The starting design is an antibody Fv whose heavy-chain and light-chain loops sit on a largely acidic loop of the target and the surface around it. The target is the Nudix hydrolase domain of the m7GpppN-mRNA hydrolase from Saccharomyces cerevisiae.

Target sequence: KSIPVRGAAIFNENLSKILLVQGTESDSWSFPRGKISKDENDIDCCIREVKEEIGFDLTDYIDDNQFIERNIQGKNYKIFLISGVSEVFNFKPQVRNEIDKIEWFDFKKISKTMYKSNIKYYLINSMM

Starting design: VH: EVTLKESGPALVKPTQTLTLTCTFSGFSLSTDPRTVGWIRQPPGKALEWLANIYQFDRKDYNPSLKNRLTISKDTSKNQVVLTMTNMDPVDTATYYCARSPQGAFDVWGQGTMVTVSS VL: DIQMTQSPSSLSASVGDRVTITCLASEDIYDYLAWYQQKPGKAPKLLIYAADTLQSGVPSRFSGSGSGTDYTLTISSLQPEDFATYYCQQSQDYPYTFGGGTKVEIK

Predicted complex (target, then binder):
């Protein structure tokens, strides 16, 4: 049985853009996320993983009532819905060799290109 | 324009409980006081962070003081309240409330001086 | 706890001088570093956040630099109104901690 994964769908102030990450060994874009650690609750996991991957502290933004949860191939994903994040924040990973790129994507453009584009997305189709 | 103002007693006796209130004013819809923190400064000394309360009622406390501190928020009154138990003369300080996006405090109250003495 | 060692503890300089204040963190703080100015009897005023980003309304003679554990506040041309005590503060991890302060005196 796979370890649950927690992460965040991070939107800007006007909800037009979503912040996605690309791992060092992947060409697909997805939510910043990671596996729950021993004795860690869902929210603490999300805050820790997102800070590790993009250097942003979600503590003031995360509402435990605002998330999407899905079971995909036996693994439980819970992605918290975050809004109001400034586009000018300097997002940088705090861990080495896990995240290669962090970029804002036009959210409407993702839905138009996800099934016919050479840009690959992971989890976004399944969860949104 | 967002402003914060501290209120509470200027004088507290040792062992008593201190209650301080931070009142917000001047909000705009584009401005959200997401995190409110309390910081104190003993006379002539450096600043010391005490506690944060976040938009959705998560809280963090300075571990050196955590058994003595309680922070709460009353959104209907636009107030944040800090309670500190078992006051001692070493707790004499100016107490500030401040707003903190991402841990940098960009709006501060004027501060309130609290003296702890018999 | 992350210790912030600020130096010098005080300095004197003339109007027009370039002033540099340093802050050393006991571990990497990933640019979660703020600089404050405090004048006697007043609340601190945020100057720089995220190590190098100037707060709105702060004169451009103030700048922040550094990374990792080593951070610097620079005043490029000291003005009479810059007489104050300056503090660094990290927000990488709880508890947030401040440096001991640097008192800048105008000759």
């Amino acid at each position: 049985k796979s370890i649950p994964v927690r992460g965040a769908a991070i939107f800007n102030e006007n909800l037009s853009k979503i912040l996605l990450v690309q791992g060092t060994e992947s060409d697909s874009w997805s939510f910043p996320r990671g596996k729950i650690s021993k004795d860690e609750n869902d929210i603490d996991c999300c805050i820790r993983e997102v800070k590790e991957e993009i250097g942003f502290d979600l503590t003031d933004y995360i509402d435990d009532n605002q998330f999407i949860e899905r079971n995909i191939q036996g693994k439980n994903y819970k992605i918290f819905l975050i809004s109001g994040v400034s586009e000018v924040f300097n997002f940088k990973p705090q861990v080495r060799n896990e995240i290669d790129k962090i970029e804002w994507f036009d959210f409407k453009k993702i839905s138009k290109t996800m099934y016919k584009s050479n840009i690959k997305y992971y989890l976004i189709n399944s969860m949104m | 324009e967002v402003t914060l103002k501290e209120s509470g007693p200027a004088l507290v006796k040792p062992t008593q409980t201190l209650t301080l209130t931070c009142t917000f004013s001047g909000f705009s819809l584009s401005t959200d006081p997401r995190t409110v923190g309390w910081i104190r400064q003993p006379p002539g000394k450096a600043l010391e962070w005490l506690a944060n309360i976040y938009q959705f009622d998560r809280k963090d406390y300075n571990p050196s003081l955590k058994n003595r501190l309680t922070i709460s928020k009353d959104t209907s009154k636009n107030q944040v309240v800090l309670t500190m138990t078992n006051m001692d003369p070493v707790d004499t300080a100016t107490y500030y409330c401040a707003r903190s996006p991402q841990g940098a405090f960009d709006v501060w109250g004027q501060g309130t001086m609290v003296t702890v003495s018999s | 706890d992350i210790q912030m060692t600020q130096s010098p503890s005080s300095l004197s300089a003339s109007v027009g001088d370039r002033v540099t204040i340093t802050c050393l963190a006991s571990e990497d703080i990933y640019d979660y570093l703020a600089w404050y100015q405090q004048k006697p009897g007043k609340a601190p005023k945020l100057l720089i956040y995220a190590a190098d980003t100037l707060q709105s309304g702060v004169p451009s003679r103030f700048s922040g630099s550094g990374s990792g554990t080593d951070y610097t506040l620079t005043i490029s041309s000291l003005q009479p109104e810059d007489f104050a005590t300056y503090y660094c503060q990290q927000s990488q991890d709880y508890p947030y901690t401040f440096g001991g302060g640097t008192k800048v005196e105008i000759k």

Nothing here is measured; every structure and outcome is a prediction. Residues are numbered sequentially along each chain, without an antibody numbering scheme. Each step makes one or two swaps in the template, the best design so far.

Heavy-chain Arg34 only grazes target Asp60 and Tyr61. Is swapping arginine 34 to valine likely to make the binder stickier? No, likely less sticky. Valine just brushes Asp60, and although heavy-chain Pro33 now meets Tyr61, heavy-chain Arg58 leaves target Ile43. Removing a positive charge near an acidic loop may be the cost.

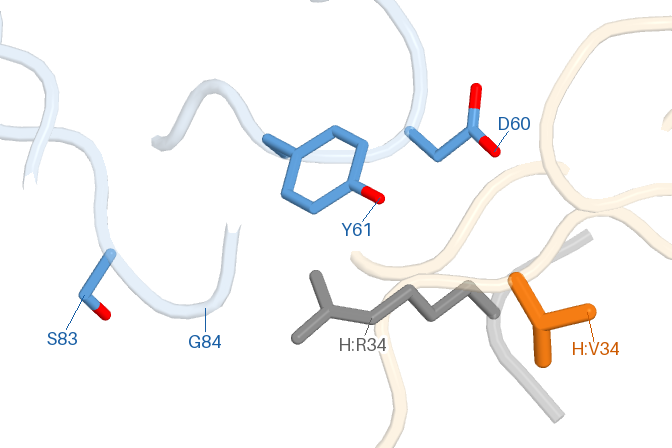
Heavy-chain arginine 34 (old side chain, gray) to valine (new, orange), with target residues including Asp60 and Tyr61 in blue. The close-ups each come from a single predicted structure, whose polar contacts are dashed; some don't hold up in repeat predictions, and the text doesn't count them.

Light-chain Asp31 forms a salt bridge with target Lys92. What is the expected outcome of aspartate 31 to tyrosine? Probably diminished binding. Tyrosine finds no lasting partner, so the swap seems to give up a charge pair for little return.

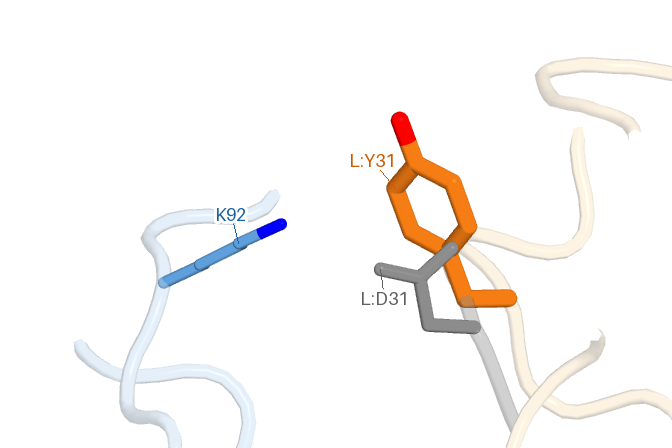
Light-chain aspartate 31 to tyrosine, with target Lys92.

Light-chain Tyr30 lies against target Gln94 and hydrogen-bonds to its backbone. Would tyrosine 30 to asparagine make the binder better? Probably not; it looks worse. Asparagine still touches Gln94 but loses the backbone bond, presumably for lack of reach.

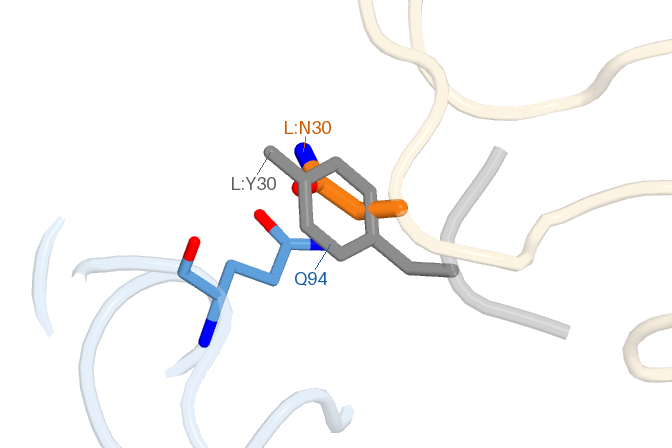
Light-chain tyrosine 30 to asparagine, with target Gln94.

Light-chain Gln92 hydrogen-bonds to target Gln94 and, through its own backbone, to target Lys51, while heavy-chain Arg34 skims the acidic loop. Would you keep a variant pairing light-chain glutamine 92 to asparagine with heavy-chain arginine 34 to lysine? Either way; predicted binding doesn't shift, so the template stays. Asparagine trades the Gln94 bond for a second one to Lys51, and the new lysine remains peripheral. Preserving both the amide and the charge may explain the tie.

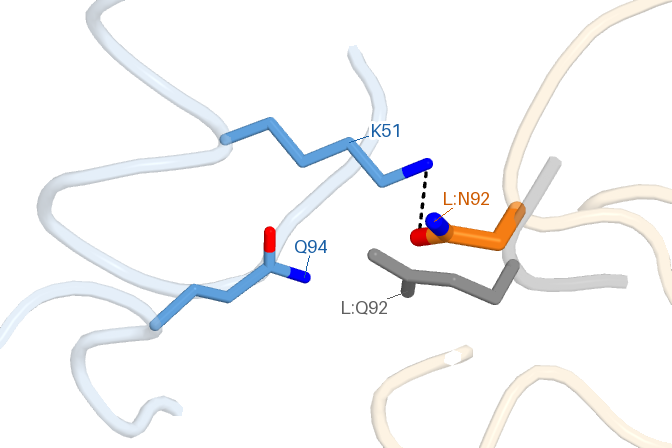
Light-chain glutamine 92 to asparagine, with target Lys51 and Gln94.

Light-chain glutamine 92 to histidine replaces that same partner of target Lys51 and Gln94. Which binds more strongly, variant or template? The template is predicted to. Histidine keeps both bonds, and the small shifts elsewhere offer no clear explanation.

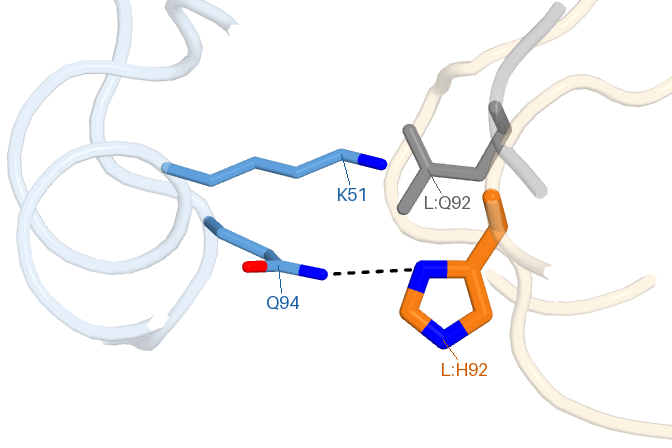
Light-chain glutamine 92 to histidine, with target Lys51 and Gln94.

Heavy-chain Phe56 rests on target Tyr61, Ile62 and Asp63. Is phenylalanine 56 to tyrosine likely to make the binder stickier? No, likely less sticky. The ring keeps those partners, but heavy-chain Tyr54 slips off target Asp60 and heavy-chain Arg58 off target Ile43. The added hydroxyl may nudge the binder's loop.

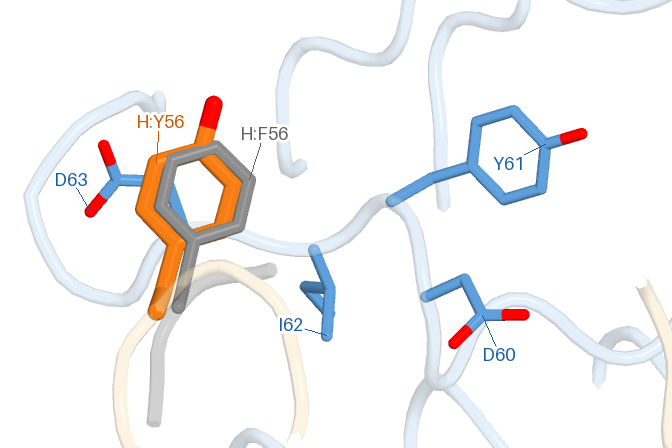
Heavy-chain phenylalanine 56 to tyrosine, with target Tyr61, Ile62 and Asp63.

Light-chain Tyr94 hardly reaches target Asp57, and heavy-chain Arg34 only brushes target Asp60 and Tyr61. What should we expect from light-chain tyrosine 94 to arginine plus heavy-chain arginine 34 to valine? Probably improved binding, and both swaps enter the template. Arg94 forms a salt bridge with Asp57, while Val34 has no stable contact. Since the valine alone ranks worse, the gain likely comes from the arginine and its new charge pair.

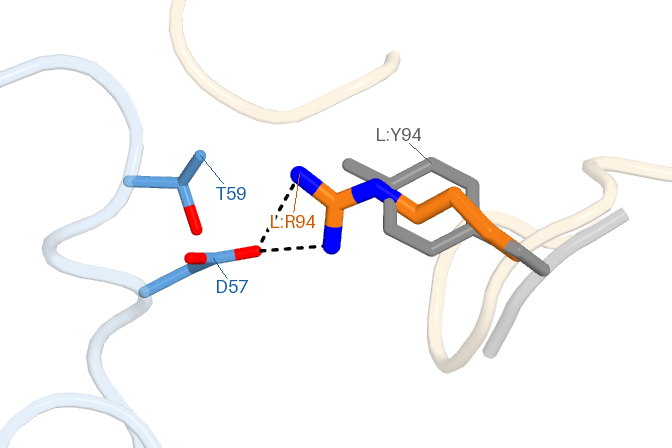
Light-chain tyrosine 94 to arginine, with target Asp57 and Thr59.

In this template, heavy-chain Gln55 makes only glancing contact with target Asp60. Would glutamine 55 to arginine make the binder better? Probably, yes, and the swap carries forward. Arginine settles against Asp60 and hydrogen-bonds to it through its own backbone. Its positive charge plausibly suits the acidic surroundings even without a salt bridge.

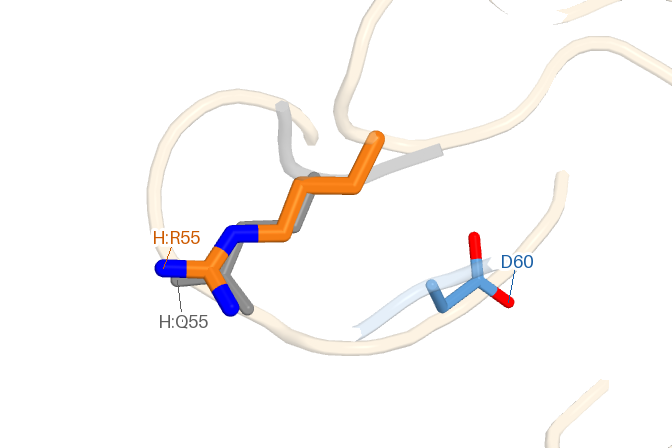
Heavy-chain glutamine 55 to arginine, with target Asp60.

Heavy-chain Gln102 leans on target Phe56 and hydrogen-bonds to the backbone of target Asp57. Would you keep glutamine 102 to isoleucine or drop it? Drop it; predicted binding suffers. Isoleucine retains the packing and gains a bond from its backbone to target Asp60, but its nonpolar side chain cannot bond to Asp57. This position seems to prefer a hydrogen-bond donor.

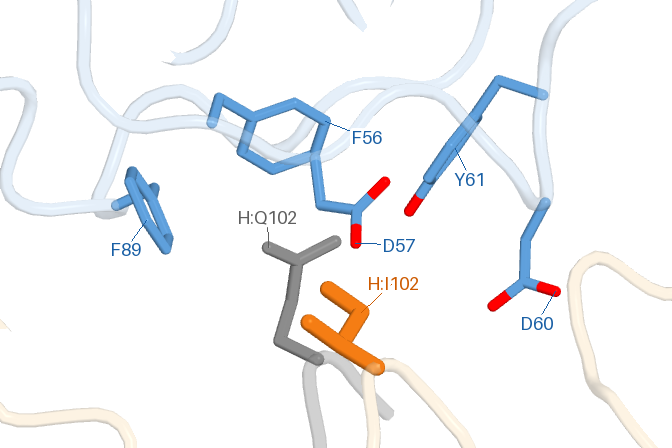
Heavy-chain glutamine 102 to isoleucine, with target Phe56, Asp57 and Asp60.

Heavy-chain Phe56 now covers target Asp60 through Asp63, and heavy-chain Ser100 grazes Asp60. How does phenylalanine 56 to isoleucine with serine 100 to lysine rank against the template? The template is expected to bind more strongly. Isoleucine holds only target Ile62, and lysine stays marginal. Heavy-chain Arg55 gains bonds to the target backbone, but heavy-chain Gln102 and light-chain Arg94 lose their links to target Asp57. Either swap could be responsible.

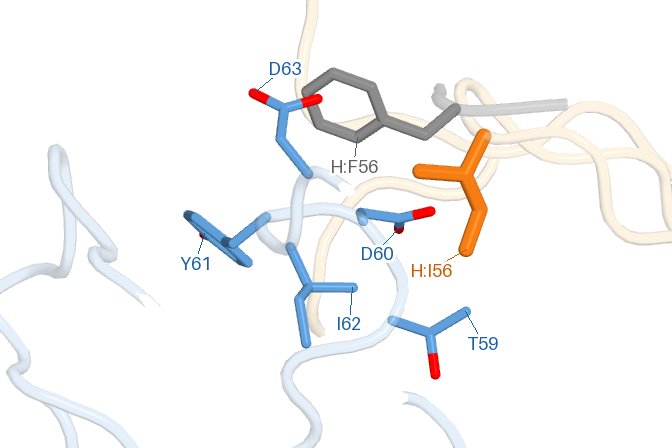
Heavy-chain phenylalanine 56 to isoleucine, with target Thr59 through Asp63.

Heavy-chain Tyr54 sits against target Thr59 and Asp60, and light-chain Asp31 pairs with target Lys92. Are tyrosine 54 to asparagine and aspartate 31 to tryptophan together likely to add stickiness? No, binding is likely unchanged, and the template stands. Asparagine hydrogen-bonds to Asp60 and the Thr59 backbone, tryptophan lies along Lys92, and light-chain Tyr30 loses its bond to target Gln94. Gains and losses may cancel.

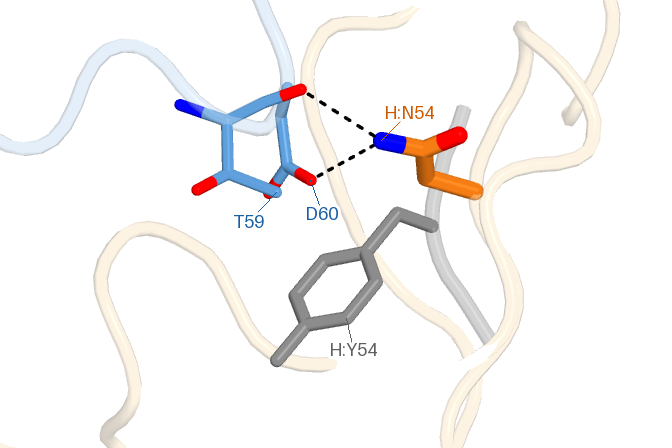
Heavy-chain tyrosine 54 to asparagine, with target Thr59 and Asp60.

Heavy-chain Thr35 hydrogen-bonds to target Asp60, part of the stretch that heavy-chain Phe56 covers. What is the expected outcome of threonine 35 to glycine with phenylalanine 56 to lysine? Probably unchanged binding, so neither is adopted. Glycine loses the bond, and light-chain Asp31 parts from target Lys92. The new lysine covers less than the ring but forms a salt bridge with target Asp63, which may compensate.

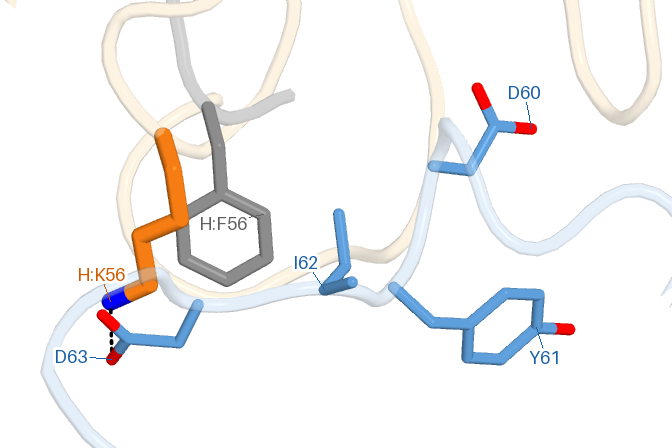
Heavy-chain phenylalanine 56 to lysine, with target Asp60 through Asp63.

Light-chain Tyr32 presses on target Lys51 and bonds to the backbone of target Gly55, while light-chain Arg94 pairs with target Asp57. Would tyrosine 32 to asparagine plus arginine 94 to tyrosine make the binder better? Probably not; it looks unchanged, and the template stays. Both replacements scarcely touch the target, and light-chain Gln92 loses its backbone bond to Lys51. The contacts don't explain why these losses are tolerated.

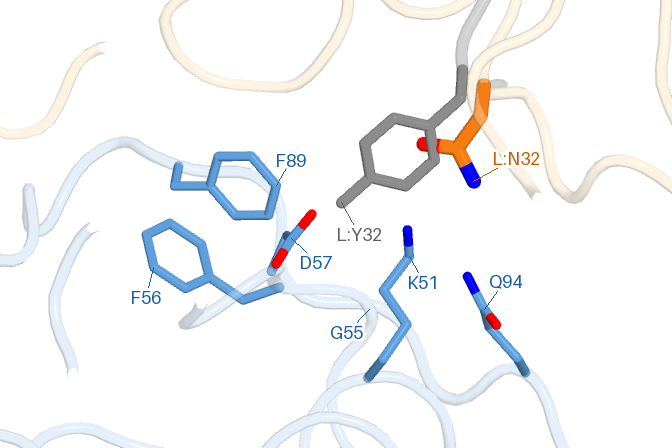
Light-chain tyrosine 32 to asparagine, with target Lys51, Gly55, Asp57 and Gln94.

Heavy-chain Thr35 still hydrogen-bonds to target Asp60. Would you keep threonine 35 to serine? Keep it; predicted binding improves, making this the template. Serine only grazes Asp60, but the backbone of heavy-chain Gln102 now bonds to that residue, while heavy-chain Phe56 leaves target Tyr61. Removing a methyl group may let the loops settle differently.

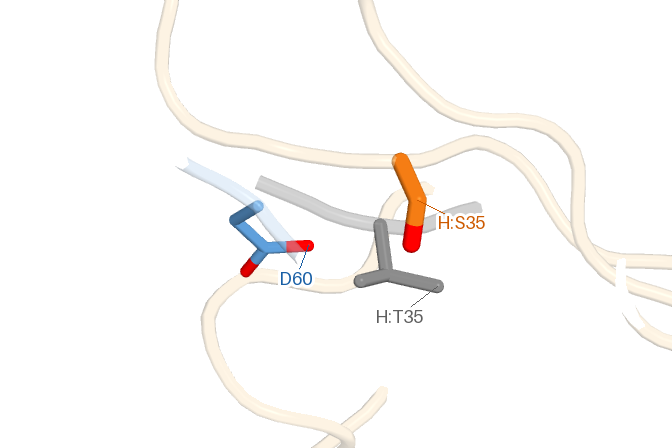
Heavy-chain threonine 35 to serine, with target Asp60.

Heavy-chain Gln102 now engages target Phe56, Asp57 and Asp60. Which binds more strongly, glutamine 102 to arginine or the template? Neither; they are predicted to be equivalent, so glutamine stays. Arginine gives up the Asp57 bond but touches and hydrogen-bonds to target Tyr61, apparently an even trade between long polar side chains.

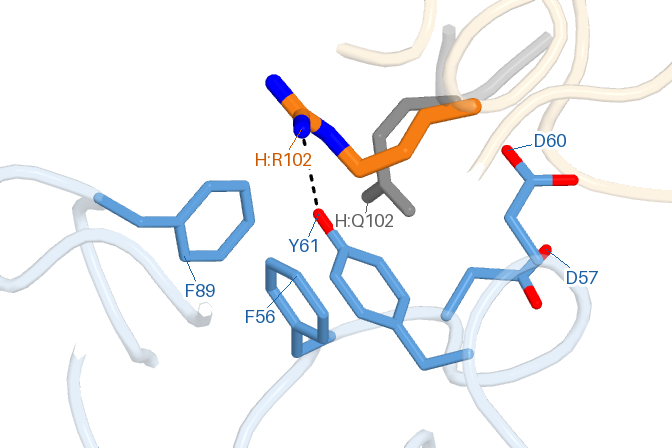
Heavy-chain glutamine 102 to arginine, with target Phe56, Asp57, Asp60 and Tyr61.

Light-chain Gln92 bonds to target Lys51 and Gln94, and light-chain Arg94 pairs with target Asp57. Are glutamine 92 to serine and arginine 94 to histidine together likely to make the binder stickier? No, likely far less sticky. Serine keeps only the backbone bond to Lys51, and histidine has no settled contact. Losing both sets of side-chain interactions probably accounts for the drop, though their shares cannot be separated.

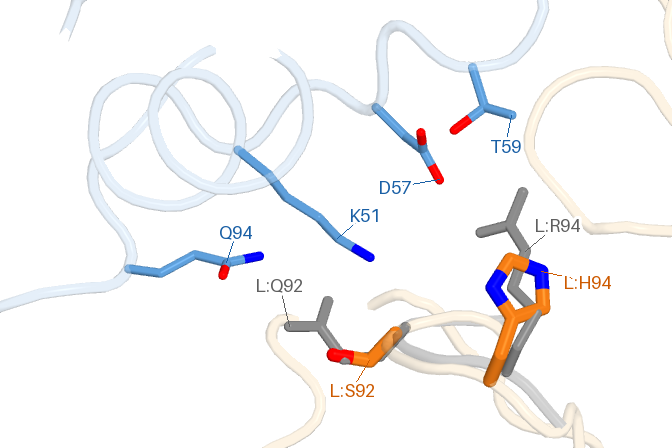
Light-chain glutamine 92 to serine and arginine 94 to histidine, with target Lys51, Asp57, Thr59 and Gln94.

Heavy-chain Pro101 just brushes target Asp60. What should we expect from proline 101 to asparagine? Probably unchanged binding, so proline stays. Asparagine hydrogen-bonds to target Tyr61 and heavy-chain Ser35 to Asp60, but heavy-chain Gln102 loses its bond to target Asp57, perhaps offsetting them.

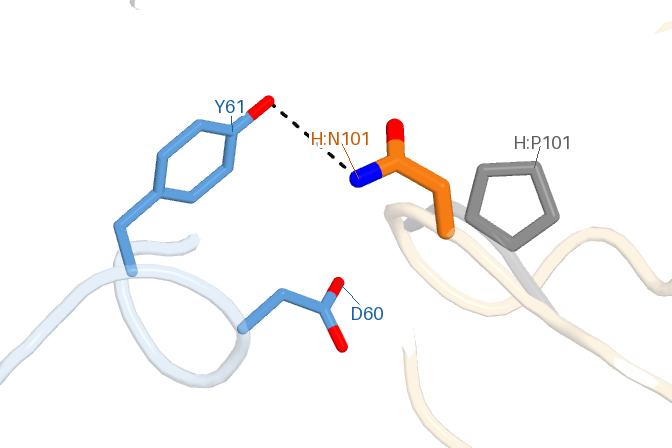
Heavy-chain proline 101 to asparagine, with target Asp60 and Tyr61.

Light-chain Tyr30 still rests on target Gln94 and bonds to its backbone. Would tyrosine 30 to threonine make the binder better? Probably not; it looks far worse. Threonine touches and hydrogen-bonds to Gln94 but misses its backbone, and light-chain Tyr32 loses a bond to the backbone of target Asp57. As with asparagine, a short side chain seems unable to stand in for tyrosine.

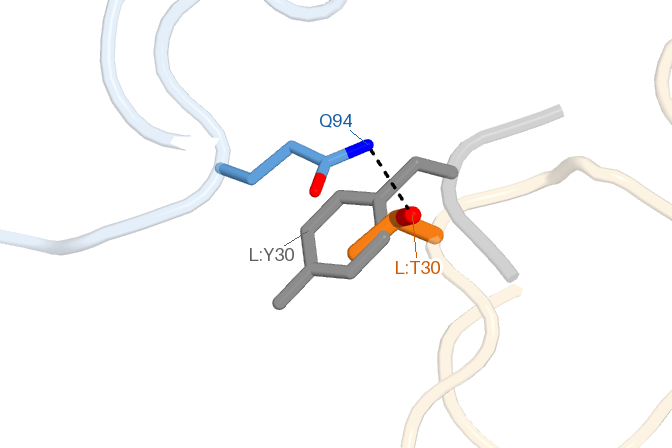
Light-chain tyrosine 30 to threonine, with target Gln94.

The best design in the series carries heavy-chain Val34, Ser35 and Arg55 with light-chain Arg94. It ranks far above the start, and its interface is predicted with confidence.

Final design: VH: EVTLKESGPALVKPTQTLTLTCTFSGFSLSTDPVSVGWIRQPPGKALEWLANIYRFDRKDYNPSLKNRLTISKDTSKNQVVLTMTNMDPVDTATYYCARSPQGAFDVWGQGTMVTVSS VL: DIQMTQSPSSLSASVGDRVTITCLASEDIYDYLAWYQQKPGKAPKLLIYAADTLQSGVPSRFSGSGSGTDYTLTISSLQPEDFATYYCQQSQDRPYTFGGGTKVEIK

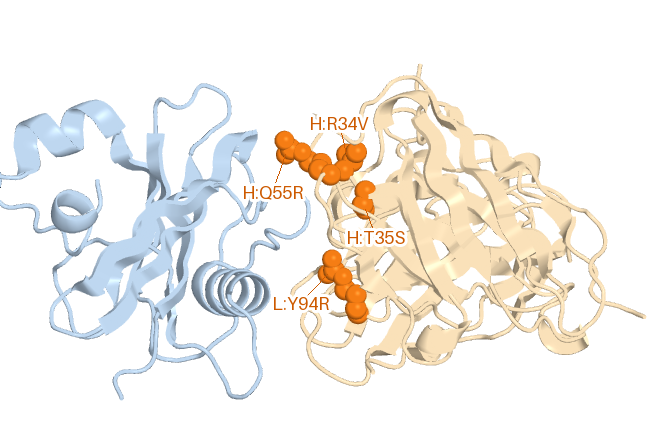
The final complex, with the target pale blue, the binder pale orange and side chains that differ from the start as orange spheres.

The predictions favor a binder that meets the target's acidic loop, Asp57 through Asp63, with positive charge and broad packing. That means arginine at light-chain 94 facing target Asp57, arginine at heavy-chain 55, and phenylalanine at heavy-chain 56 over target Ile62 and Asp63. They also favor a small serine at heavy-chain 35 and a long hydrogen-bond donor, glutamine or arginine, at heavy-chain 102. Heavy-chain Tyr54 adds packing, and heavy-chain Arg58 pairs with target Asp44. Around target Lys51 and Gln94, the preferred light-chain residues are tyrosine at 30 and glutamine at 92. Light-chain Tyr32 bonds to the target backbone, though one variant loses both it and Arg94 at no predicted cost.

The predictions argue against short side chains at light-chain 30, tyrosine at light-chain 31 or heavy-chain 56, histidine at light-chain 92, isoleucine at heavy-chain 102, and giving up the side-chain contacts of light-chain 92 and 94 together.